The target is corrinoid adenosyltransferase from Bacteria candidate phyla, possibly a single domain of it.

Target sequence: MKTTFYTGVGDKGISNTGKKQFAKDDPIFMLLGSLDECTSWLGLAKVTASGDSKMKRIGNWLLALQEMMFIAQAEVATIAFDYGKYEDKIRKFPFIKENHTHDCEEMIGKIDQELPMLRSFILPGGCELAAQCDIARTIARKAERYAVITTRTVKFSAELLAFLNRLSSALFALGRYANFLKGIAEEHPRY

Starting binder: MDIDNLNDEELNMLHSAIYWATRAILHGYTVEDLEEMLRSAESEEDRELTKVAIKVFKEMMKQIK

All structures and binding effects here are model predictions, and experiments might show something different.

The first variant makes the binder swaps L11V+Y19D, both in helix 1. L11 rests against the target's Y86, and Y19 against its F70 and Q73. The variant scores far below the starting design, which remains the incumbent. V11 still reaches Y86, but D19 keeps only F70. A short, charged side chain probably covers this partly nonpolar surface poorly, though the valine may share the blame.

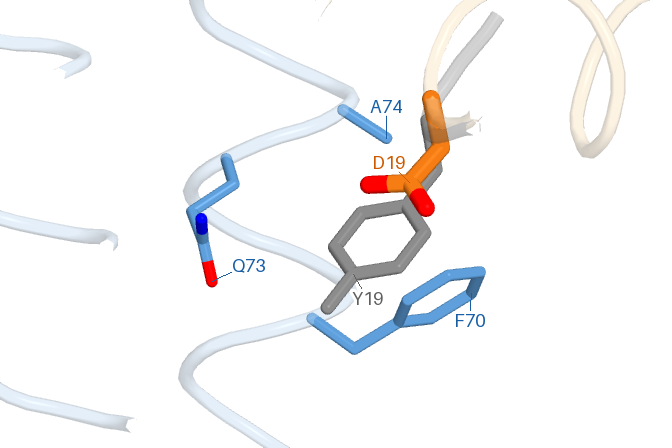
Y19D near target F70, Q73 and A74, with the old side chain in gray, the new one in orange and target residues in blue. Here and below, any dashes link polar atoms that lie close in one sampled model; the discussion ignores those that don't recur across predictions.

Next comes I3L+L14F+E59M. I3, in the binder's opening loop, touches target Y83 and Y86, L14 meets I90 and F93, and E59, in helix 3, forms a salt bridge with target K19. Predicted affinity hardly moves, and the incumbent stays. F14 and M59 both reach Y86, while L3 leaves Y83 and the salt bridge disappears. The gains and losses may simply cancel.

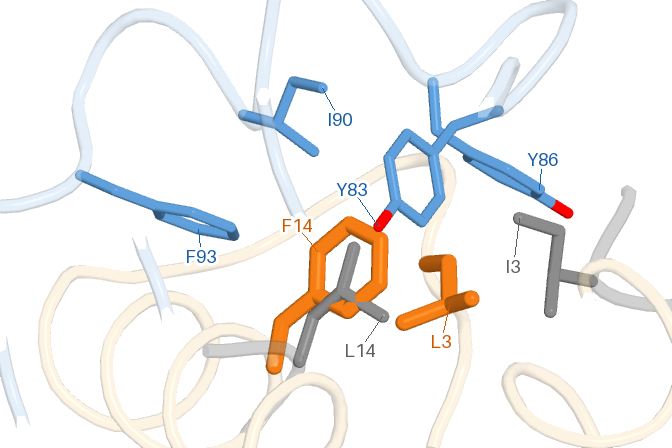
L14F and I3L beside target Y83, Y86, I90 and F93.

Y19L+R23D changes the binder tyrosine lying against target F70 and Q73, along with the arginine one turn away that pairs with target D36. The modelled interface deteriorates sharply. L19 keeps the tyrosine's partners and adds A74, but D23 puts a negative charge beside D36. Turning attraction into repulsion is the likeliest cause, although the leucine is not tested alone.

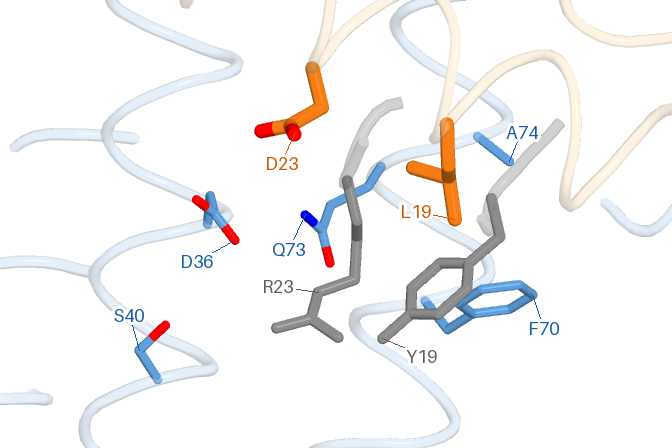
Y19L and R23D with target D36, S40, F70, Q73 and A74.

In D4S+H15F, the binder's D4 starts with backbone hydrogen bonds to target K85 and Y86, and H15 sits among F70, A74, F93 and P94. This variant scores above the incumbent and replaces it. F15 gives up F70, keeps the rest and adds I71, E75 and F95. A nonpolar ring plausibly suits this largely hydrophobic pocket better than histidine does. However, S4 now bonds to K89 through the backbone, and binder D8 gains a salt bridge with K92, so the credit cannot be assigned to one swap.

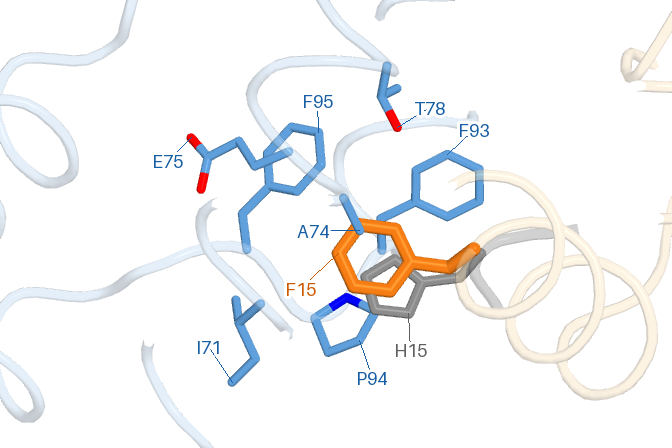
H15F among target I71, A74, E75, T78, F93, P94 and F95.

Y19R+Q63F involves both helix 1 and helix 3. Y19 still meets target F70 and Q73, while Q63 lies against F22 and F81 and makes a backbone-to-backbone hydrogen bond with F22. Predicted affinity falls steeply. F63 keeps these contacts and adds K20 and D82, but R19 touches only A74, and binder H27 loses its hydrogen bond to D36. A poorer fit along helix 1 may be responsible, as may an oily ring beside charged residues.

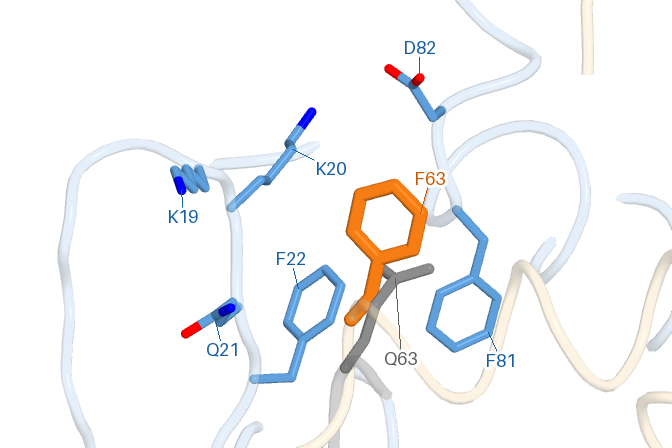
Q63F with target K19, K20, Q21, F22, F81 and D82.

M1I+Q63V alters the binder's first residue, which touches target Y83 and has a backbone bond to Y86, and the glutamine beside F22 and F81. The variant scores level with the incumbent and is not adopted. I1 keeps only Y83, while V63 retains the glutamine's contacts. The bond to F22 uses main-chain atoms, which probably helps explain why a small nonpolar side chain is tolerated here.

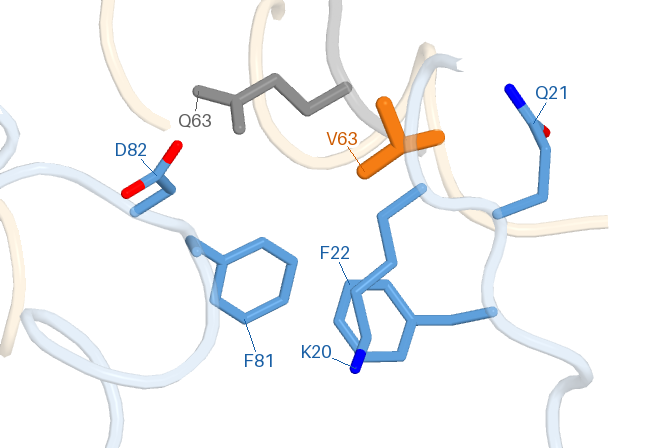
Q63V near target K20, Q21, F22, F81 and D82.

N5Y+I64F works on opposite ends of the binder: N5 only grazes target K89, and I64 nestles against F29 and F81. The modelled interface deteriorates. Y5 remains marginal and F64 finds the same partners as the isoleucine, but the binder settles into a different position, losing backbone bonds from K62 to target Q21 and from K65 to target F22. The larger ring may need more room than this spot offers.

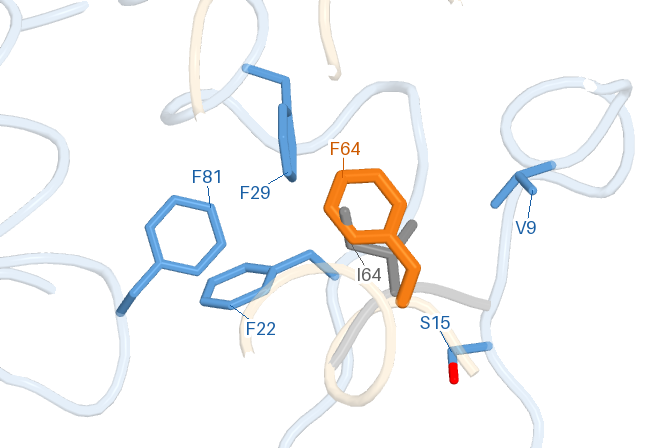
I64F, with the old binder overlaid on the new pose, near target V9, S15, F22, F29 and F81.

L14D+F15Y+Y19K falls entirely within helix 1. L14 touches target Y83 and F93, F15 fills the pocket between A74 and F93, and Y19 covers F70 and Q73. The result scores far below the incumbent. The binder can no longer be placed reliably, so there are no trustworthy new contacts to read. Adding charges and a hydroxyl to a mostly hydrophobic face probably makes it costly to bury.

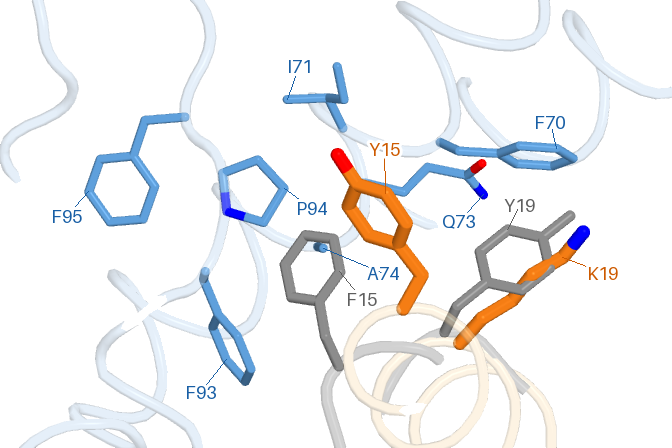
F15Y and Y19K with target F70, I71, Q73, A74, F93, P94 and F95.

With D8E+K62E, the binder residues concerned are D8, salt-bridged to target K92, and K62, which has a backbone bond to Q21. Predicted affinity rises, and both swaps enter the incumbent. E8 holds no lasting contact, E62 keeps the backbone bond, and binder Q63 now reaches target K19. These contacts do not really explain the gain. One possibility is that a negative charge sits more comfortably near the target's lysine-rich loop around K19 and K20.

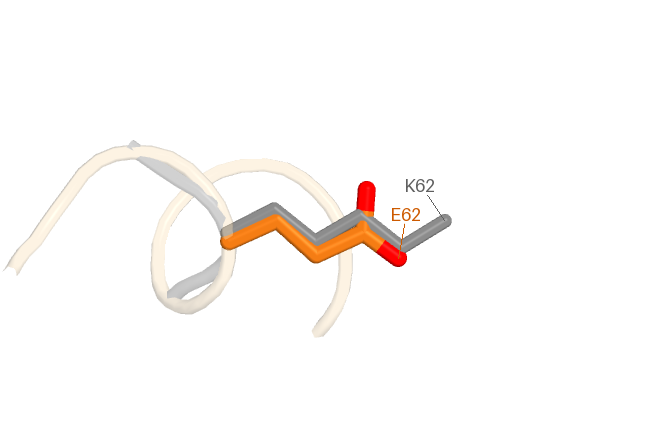
K62E, with no target residue close enough to be drawn.

R23Q+L26F replaces the binder arginine paired with target D36 and the leucine lying against L32, G33 and D36. A large fall in predicted affinity follows. Q23 hydrogen-bonds to D36 and Q73, and F26 reaches F29 in place of D36, but binder T22 loses A77 and H27 loses its bond to D36. Neutral hydrogen bonds may be a poor substitute for the salt bridge, and the bulkier ring may also push the helix out of place.

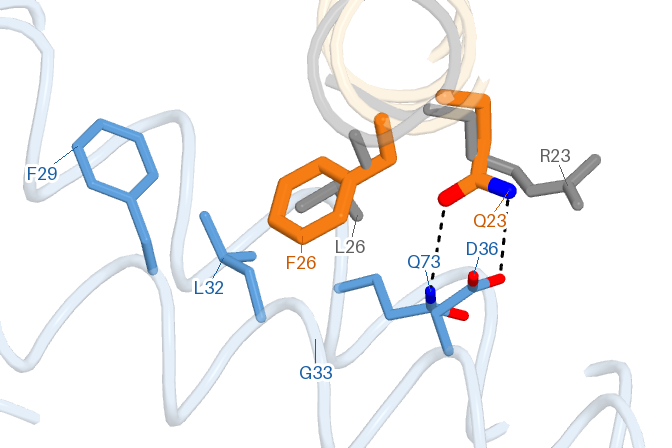
L26F and R23Q beside target F29, L32, G33, D36 and Q73.

In M1I+Q63R+K65Q, the binder's M1 begins with no stable partner. Q63 touches target K19, F22 and F81 and bonds to the backbones of K20 and F22, and K65 also has a backbone bond to F22. The modelled interface improves, making this the incumbent. R63 keeps the glutamine's contacts and adds a salt bridge to D82 and a hydrogen bond to the F81 backbone, at the price of lying near the positive K19. Q65 adds contact with Q21, while I1 just brushes Y83. Arginine's long stalk and charged tip seem well matched to aromatics bordered by an acid, though it is not the only change.

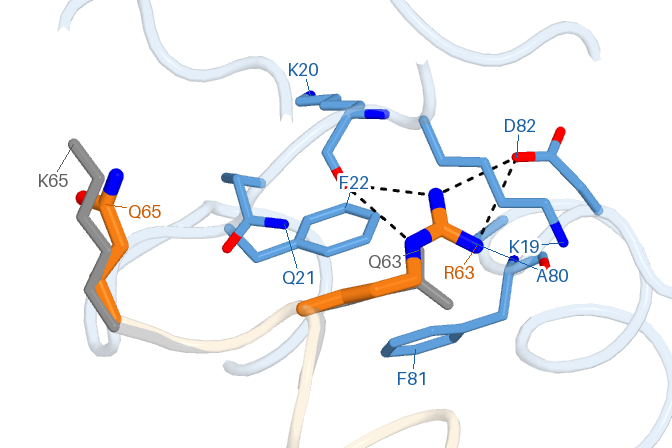
Q63R and K65Q with target K19, K20, Q21, F22, A80, F81 and D82.

S4N+F15S changes the binder's S4, now linked to target R91 by a backbone bond, and F15, surrounded by I71, A74, E75, F93, P94 and F95. It scores below the incumbent. S15 reaches only F93 and P94, and N4 loses the bond and merely skims Y86 and K89. Serine probably leaves much of the pocket empty, which fits the earlier gain with phenylalanine, although position 4 changes on both occasions.

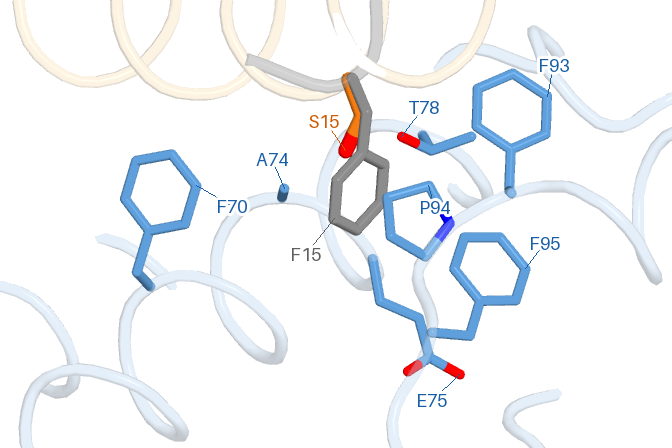
F15S near target F70, A74, E75, T78, F93, P94 and F95.

I18R+E59K acts on the binder's I18, set against target A77, T78 and Y83, and E59, now hydrogen-bonded to Y83. Predicted affinity drops a long way. R18 gains a hydrogen bond to T78 and a salt bridge to D82 but leaves A77 and Y83. K59 finds no regular partner, and binder V56 also loses Y83. The new polar bonds apparently cannot repay the loss of close packing around that tyrosine.

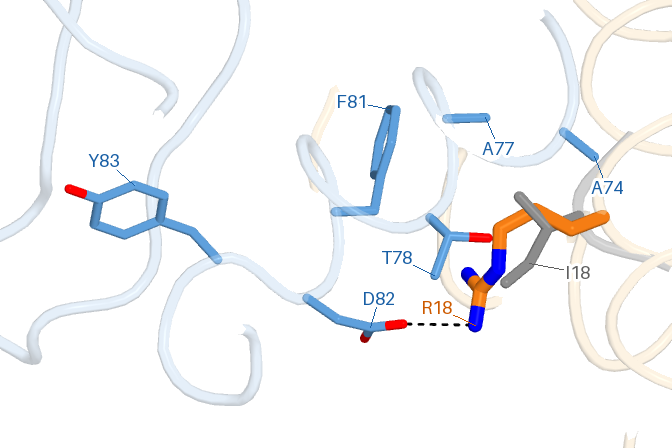
I18R among target A74, A77, T78, F81, D82 and Y83.

Y19M+T22Y concerns neighboring turns of helix 1, where Y19 meets target F70 and Q73, and T22 meets L32 and A77. Here the modelled interface deteriorates markedly. Both new residues keep the old partners, with M19 adding A74 and Y22 a hydrogen bond to Q73. Yet the binder moves, its I3 and L11 leave R91, and its M60 leaves Y83. A tyrosine may be too large for the threonine's place, so that local gains cost contacts farther away.

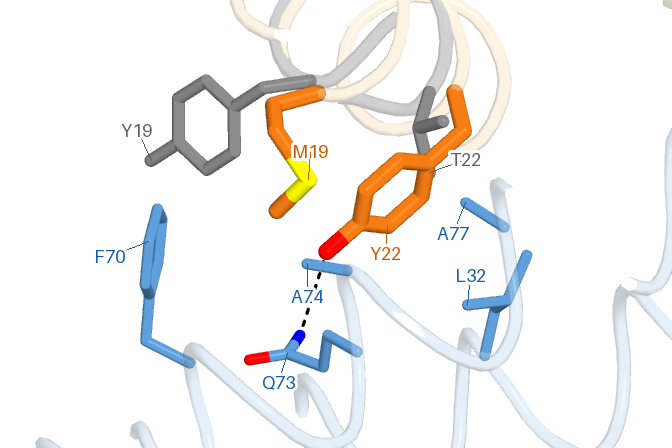
T22Y and Y19M, with the old binder overlaid on the new pose, near target L32, F70, Q73, A74 and A77.

V56I+R63F lies in helix 3. V56 touches target Y83, and R63 lies against K19, F22 and F81, with its backbone contacts and its salt bridge to D82. This pair scores far below the incumbent. I56 scarcely reaches Y83, and F63 keeps only F22 and F81, including the main-chain bond. Losing the arginine's polar links probably matters, but valine lacked them too and matched glutamine, so the ring's bulk or the swap at 56 may contribute.

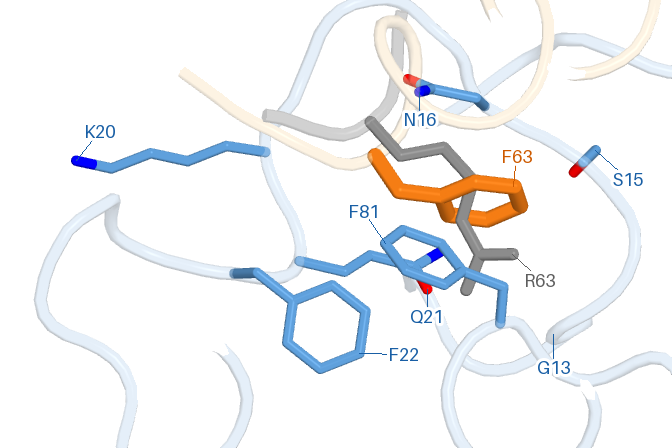
R63F with target G13, S15, N16, K20, Q21, F22 and F81.

The best design overall carries M1I+D4S+D8E+H15F+K62E+Q63R+K65Q. It scores far above the start, and its interface is predicted with confidence.

Final binder: IDISNLNEEELNMLFSAIYWATRAILHGYTVEDLEEMLRSAESEEDRELTKVAIKVFKEMMERIQ

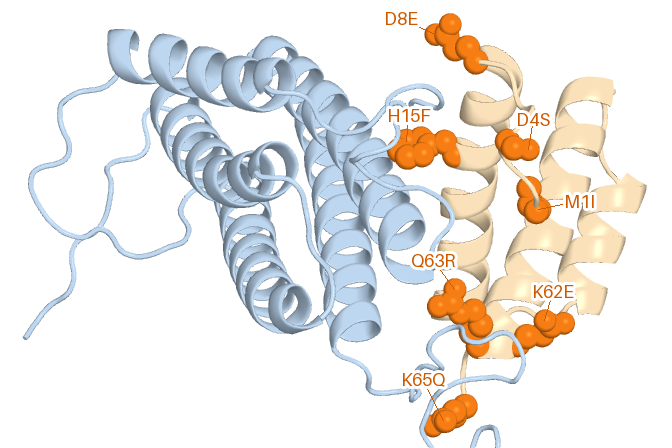
The final complex, with the target in pale blue, the binder in pale orange and side chains that differ from the start as orange spheres.

For this target, the predictions favor a binder whose helix 1 presents a closely fitted, mostly nonpolar face. That means phenylalanine at 15 for the target pocket between A74 and F93, a hydrophobic residue at 14 beside F93, and isoleucine at 18 against A77, T78 and Y83. They also favor tyrosine at 19 over F70 and Q73, since every variant replacing it scores far lower, though always with another swap present. Modest side chains at 22 and 26 suit the surface around target L32, while R23 and H27 supply partners for target D36.

At the binder's other end, the favored arrangement has V56, E59 and M60 around target Y83, arginine at 63 reaching D82, isoleucine at 64 beside F29, and backbone bonds from 63 and 65 to F22. The binder's opening loop changes partners readily and appears less demanding. The predictions argue against charges at 14, 18 or 19, an acid facing D36, a small residue at 15, and bulky rings at 22, 26, 63 or 64, with the caution that each was tried alongside other swaps.